The target is a bacterial protein annotated as containing a YjdM C-terminal domain. Its binding site spans strands, loops and a bit of helix, and mixes hydrophobic and charged side chains.

Target sequence: MAEDRRVWKDAFGNELKDGDSVTAIKDLKVRGSSSVVKVGTKVKNIRLSEGDHDIDCKIEGFGAMQLKSEYIKKA

The starting design is an 87-residue minibinder: SAYTKIFDAAMEYRDKYDKEAGLKMMKIIFRQYEYAQSLKSEKEKKELEKKMERLAELAEKKKYKELAEELEKAEKEAEEKMKKANQ

This is the structural model for those sequences.
Amino acid sequence: MAEDRRVWKDAFGNELKDGDSVTAIKDLKVRGSSSVVKVGTKVKNIRLSEGDHDIDCKIEGFGAMQLKSEYIKKA
Amino acid sequence: SAYTKIFDAAMEYRDKYDKEAGLKMMKIIFRQYEYAQSLKSEKEKKELEKKMERLAELAEKKKYKELAEELEKAEKEAEEKMKKANQ
């Protein structure tokens, strides 16, 4: 593929871009922790990823996280 | 949580059976979450929590049509209560 034409969309079909703010729409399990990122948690300044996940971000209390776009809603 | 179970079922329905219906359910689920956050009465919060647990049971049993019906009913009830609160 010579061009990157992928469009990242939240669970509801809204287009995502680097720097967007999003909200978790369900509880998200954190690998290696008994704590979860609760529904409604706001996440700022996301970075889109081409890998096996959609979003790189930082969440207060959890640090660097990798999320799937299907588990968030654009603010 | 109940929202997670209900959301997972709606996503599965979107992916496997009916994209538009599943997406509609997902939108209702999140609006119910937002409505729950807006409630000030502990009695109303607990009543809504019990309703969401009931919906989560339907979701776990994969009763998608019943789940969709109950979600739409819950949304209409929330809309009516919000109208009264704003009058």

Every structure and binding outcome here is a computational prediction, and none comes from an assay. The binder meets the site through its N-terminus and first two helices. Each trial makes one replacement in the running best, which is at first the starting design.

Q: Would M11K, in helix 1, count as an affinity-maturing change?

A: No, predicted affinity stays about flat, so methionine remains. Lysine keeps the packing against target Y71 and adds a salt bridge to target E70. Losses elsewhere, including binder S1's backbone hydrogen bond to target D27, may offset that gain.

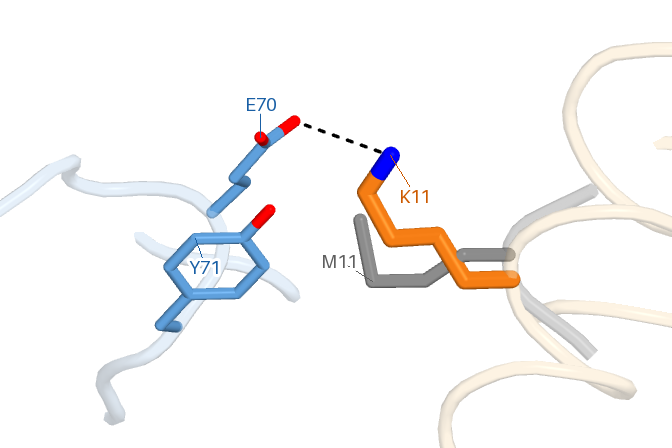
M11K beside target E70 and Y71, with the old side chain gray, the new one orange and target residues blue. Dashes in these pictures mark polar contacts in a single prediction; some don't hold up in repeat predictions, and the text doesn't count them.

Q: How does T4E, early in helix 1, look for binding?

A: Poor; predicted binding deteriorates sharply. Threonine rests against target K26 and hydrogen-bonds to the backbone of target D27. The glutamate variant cannot be placed reliably, so repulsion from that aspartate is only a plausible explanation.

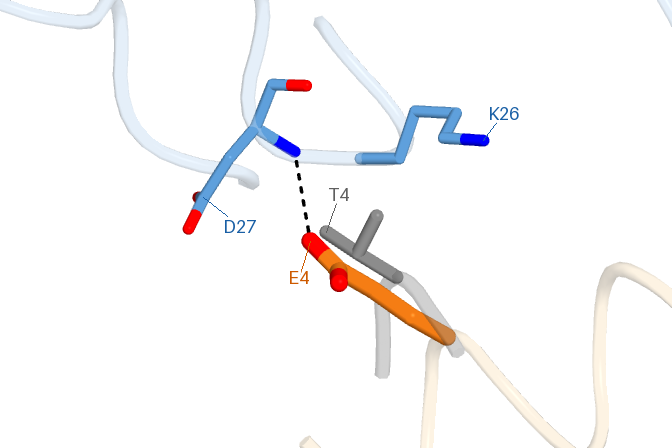
T4E with target K26 and D27.

Q: Does M11Q help or hurt?

A: It helps predicted binding and joins the running best. Glutamine trades methionine's packing against target Y71 for hydrogen bonds to target K26 and E70, including the latter's backbone. An amide both donates and accepts hydrogen bonds, which probably suits these oppositely charged neighbors.

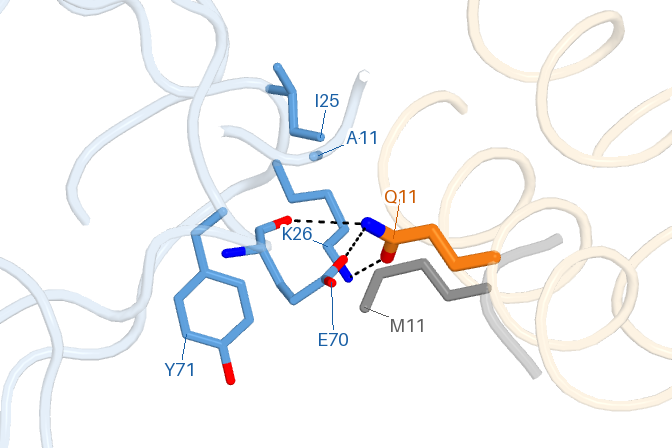
M11Q among target K26, E70 and Y71.

Q: What's the binding outcome of T4Y?

A: A large predicted reduction, with no dependable bound arrangement. Tyrosine keeps a hydroxyl but carries it on a long, bulky ring, which probably cannot reproduce threonine's close approach to the backbone of target D27.

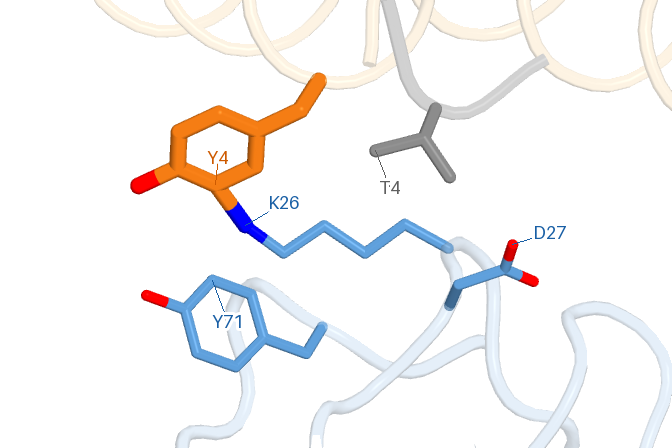
T4Y near target K26, D27 and Y71.

Q: Would R14H, in helix 1, mature affinity?

A: No, it erodes predicted affinity. Arginine forms a salt bridge with target E70 and a hydrogen bond to the backbone of target A11. Histidine makes no lasting contact, presumably because it is shorter and mostly uncharged. Binder Q11 also loses a hydrogen bond to target E70.

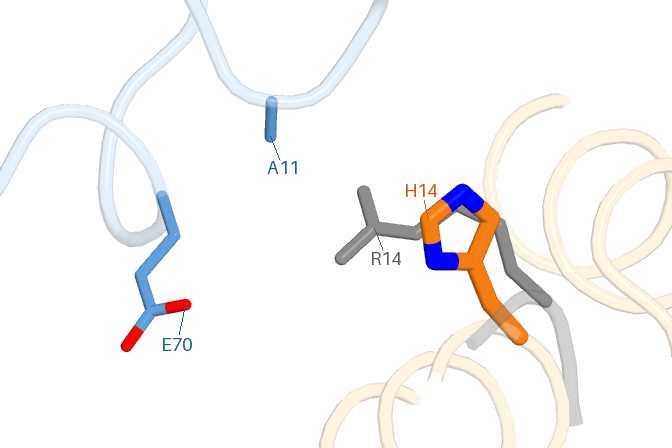
R14H with target A11 and E70.

Q: How does F30S, in helix 2, look for binding?

A: Poor; modelled binding deteriorates. Phenylalanine lies across target T23, I25 and K73, while serine only hydrogen-bonds to that lysine. Binder E34 gains a salt bridge to the same lysine, but these polar additions apparently cannot repay the lost packing.

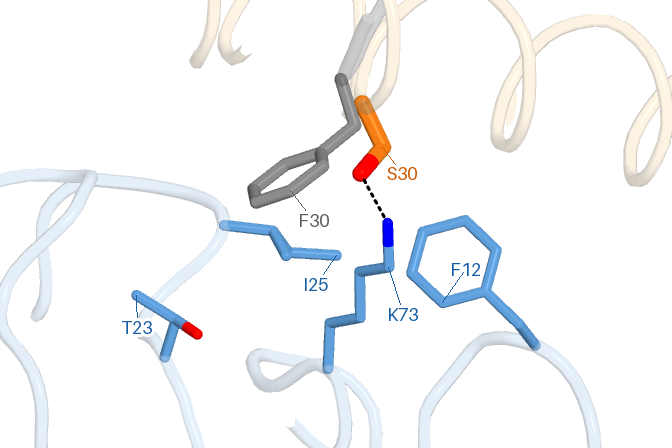
F30S facing target F12, T23, I25 and K73.

Q: Does K27I, in helix 2, help or hurt?

A: It hurts, according to the prediction. Both side chains lean against target F12, so the contacts leave the decline unexplained. Lysine's charge or flexibility may matter.

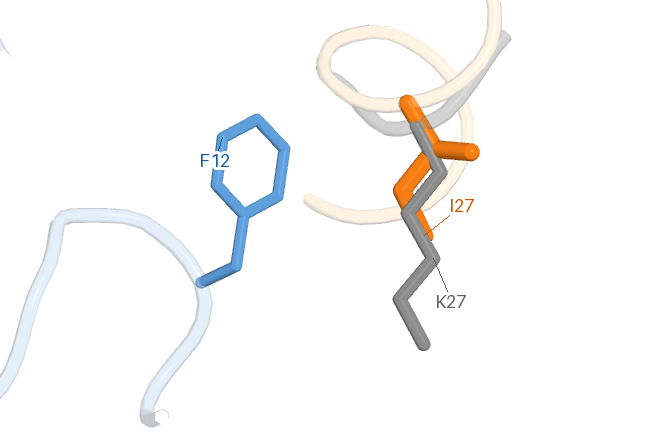
K27I beside target F12.

Q: What's the binding outcome of K27R?

A: No meaningful shift is predicted, and lysine stays. Arginine keeps the contact with target F12. Taken with the isoleucine result, this suggests that the position prefers a long, positively charged side chain.

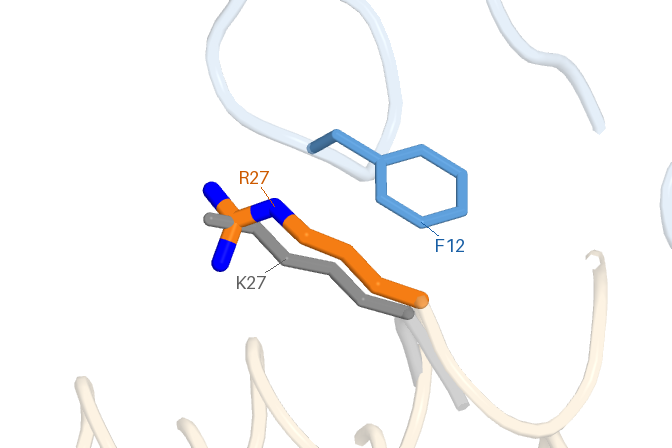
K27R beside target F12.

Q: Would S1E, at the binder's N-terminus, be an affinity-maturing change?

A: No, computed affinity falls. Serine hydrogen-bonds to target D27 through both backbone and side chain, whereas glutamate finds no stable partner. Binder T4 also loses its hold on target K26 and D27, suggesting that the disturbance spreads into helix 1.

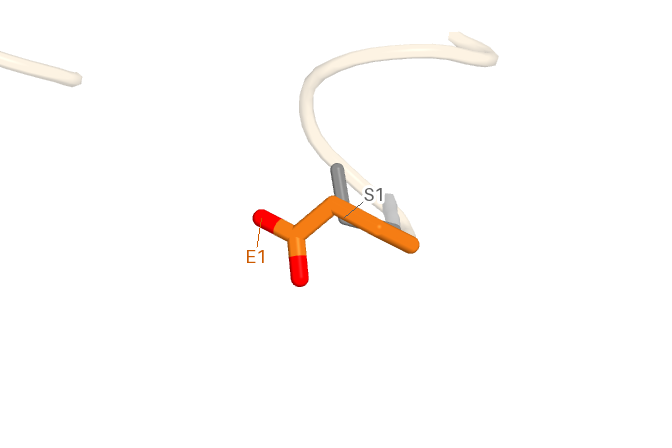
S1E, with the old binder overlaid on the new pose.

Q: How does I6V, in helix 1, look for binding?

A: Promising: predicted binding improves, and I6V is carried forward with M11Q. Valine is one carbon smaller, and neither residue consistently touches the target, so the contacts do not explain the gain. An effect on the binder's own packing is possible.

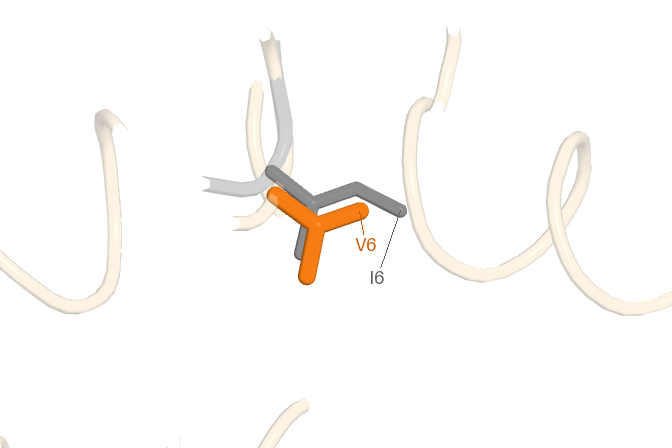
I6V, with no target residue close enough to draw.

Q: Does T4W help or hurt?

A: It hurts predicted binding badly, leaving no trustworthy model of the complex. Like tyrosine, tryptophan is probably too large for the spot threonine occupies beside target K26 and D27.

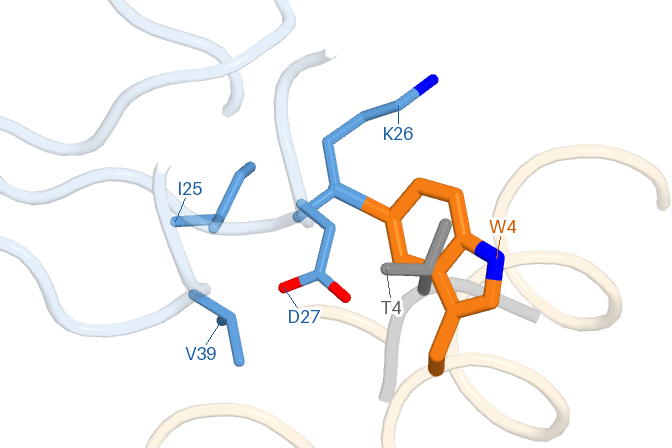
T4W among target I25, K26, D27 and V39.

Q: What's the binding outcome of F30Q?

A: A steep reduction is predicted. Glutamine touches target F12 and K73 but gives up phenylalanine's contact with target I25, and binder Y3 and F7 each lose some packing. As with serine, a polar group seems a poor cover for this hydrophobic patch.

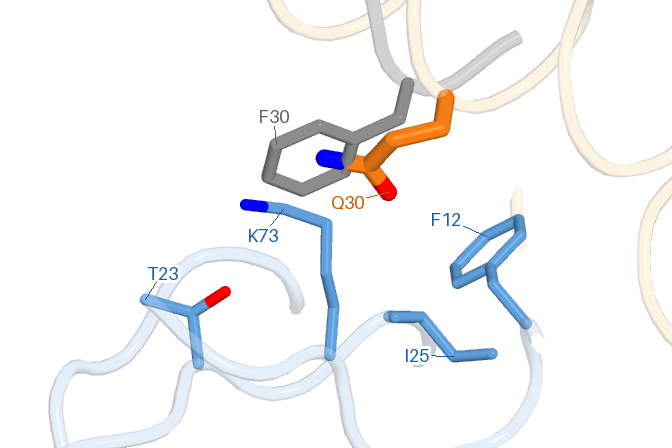
F30Q facing target F12, T23, I25 and K73.

Q: Would Q11H mature affinity?

A: No, it greatly erodes predicted affinity. Histidine hydrogen-bonds to the side chain of target E70 but loses glutamine's bonds to that residue's backbone and to target K26. Its rigid ring may fit less readily than the flexible glutamine, methionine or lysine.

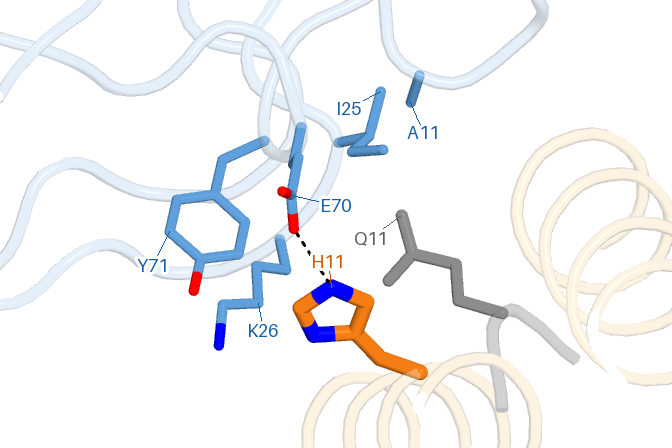
Q11H among target K26, E70 and Y71.

Q: How does T4E look now that M11Q and I6V are in place?

A: Poor again; predicted binding deteriorates severely. This time the model places glutamate close to target D27, supporting the idea of repulsion between like charges. Threonine's contacts disappear, as do binder S1's hydrogen bonds to that aspartate.

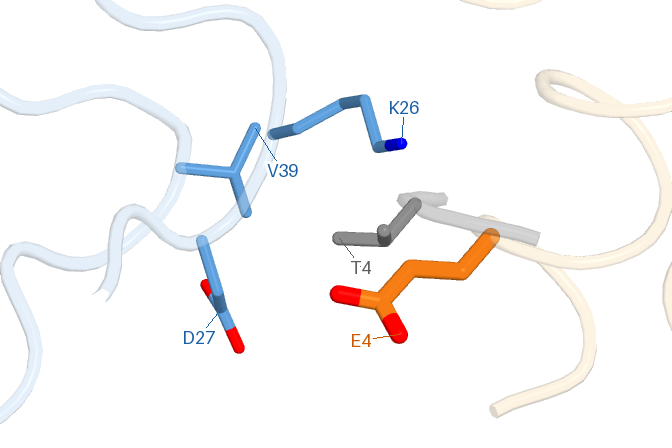
T4E with target K26, D27 and V39.

Q: Does F7M, in helix 1, help or hurt?

A: It helps in the model and enters the running best. Methionine keeps the packing against target I25 and K26 but drops target F12, and binder S1 loses its backbone bond to target D27. These losses do not explain a gain, though a flexible chain may settle more comfortably than a ring.

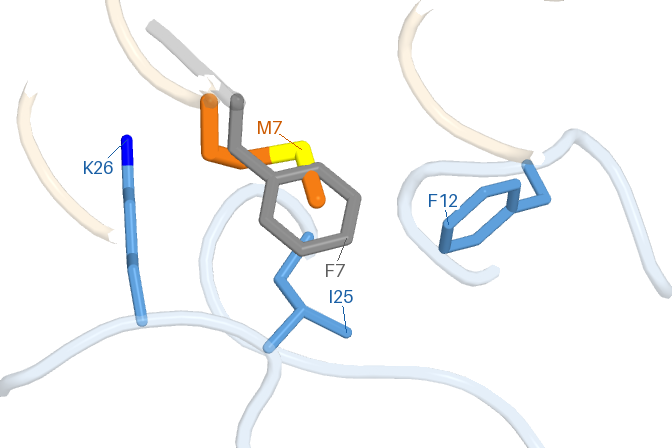
F7M near target F12, I25 and K26.

Q: What's the binding outcome of S1T?

A: A large reduction in predicted binding. Threonine retains a hydroxyl, yet only grazes target D27 where serine forms a hydrogen bond. Like glutamate, it may be too bulky to adopt serine's geometry.

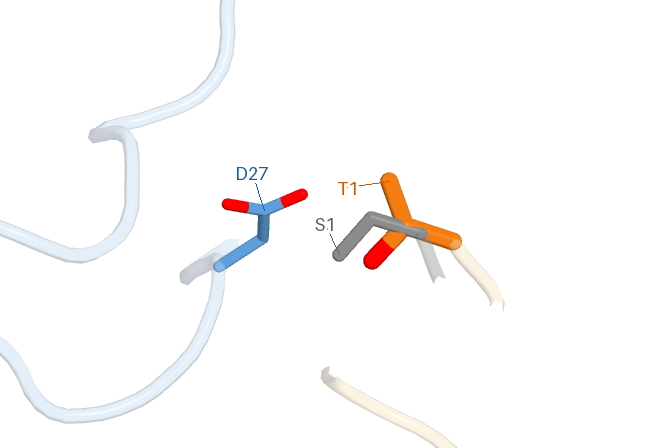
S1T beside target D27.

Q: Would Y33L, in helix 2, count as an affinity-maturing change?

A: Yes, it is predicted to mature affinity, and it is kept. Leucine sits against target V39 and G40 as tyrosine does, without the hydrogen bond to that valine's backbone. A compact hydrophobic group may fit better here. Binder S1 also regains its backbone bond to target D27, and binder Q11 and R14 add polar contacts with target E70, which may contribute.

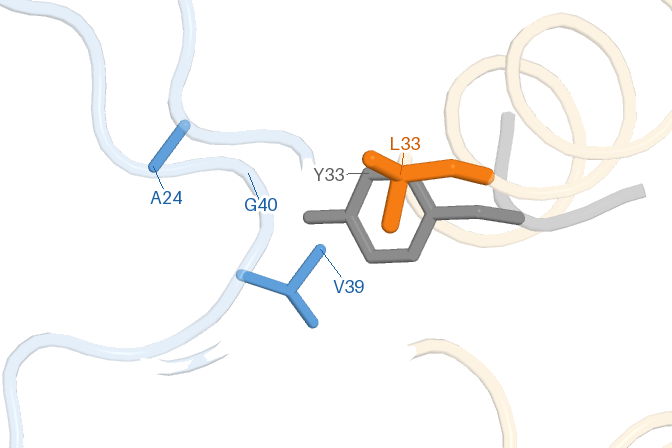
Y33L with target A24, V39 and G40.

Q: How does L23M, in helix 2, look for binding?

A: Unremarkable, with predicted binding essentially unchanged, so leucine stays. Both side chains rest against target F12, and their similar size and hydrophobicity probably make them interchangeable.

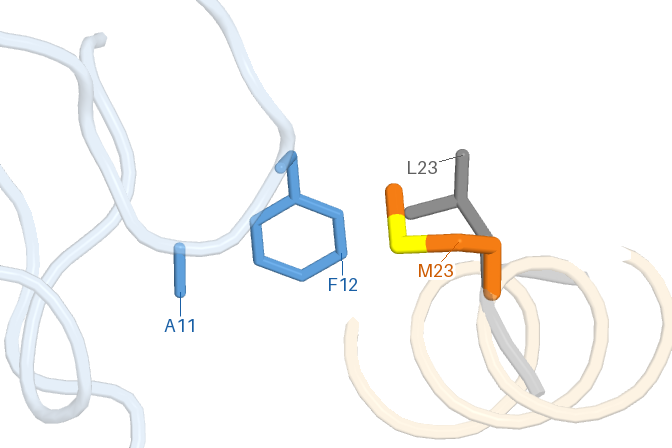
L23M near target A11 and F12.

The overall best design carries I6V, F7M, M11Q and Y33L, and is predicted to bind far better than the starting design, with a confidently modelled interface.

Final sequence: SAYTKVMDAAQEYRDKYDKEAGLKMMKIIFRQLEYAQSLKSEKEKKELEKKMERLAELAEKKKYKELAEELEKAEKEAEEKMKKANQ

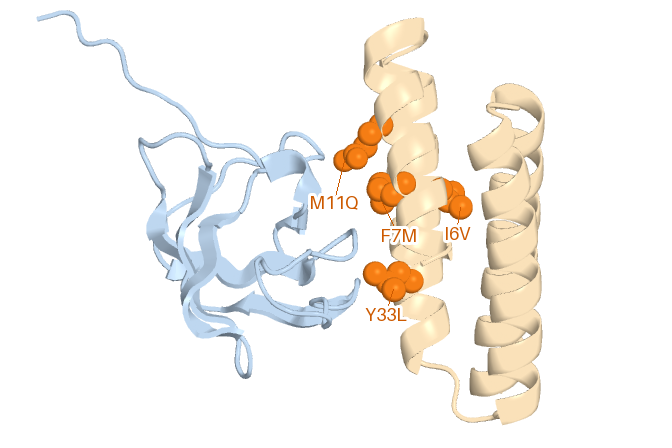
The final complex, with the target pale blue, the binder pale orange and side chains that differ from the start as orange spheres.

The predictions favor a binder that meets target D27 with small hydroxyl-bearing residues, specifically serine at position 1 and threonine at 4. Further along helix 1, they favor glutamine at 11 to link target K26 and E70, and arginine at 14 to reach target E70 and the backbone of target A11. Binder D8 adds a salt bridge to target K26, though no trial tests it.

For packing, the predictions favor methionine at binder position 7 against target I25 and K26, phenylalanine at 30 over target T23, I25 and K73, and leucine at 33 against target V39 and G40. Target F12 accepts leucine or methionine at binder position 23, and lysine or arginine at 27. Away from direct contact, valine is preferred to isoleucine at 6.

They argue against glutamate or threonine at binder position 1, negative charge or large rings at 4, histidine at 11 or 14, isoleucine at 27, and polar substitutes for the ring at 30.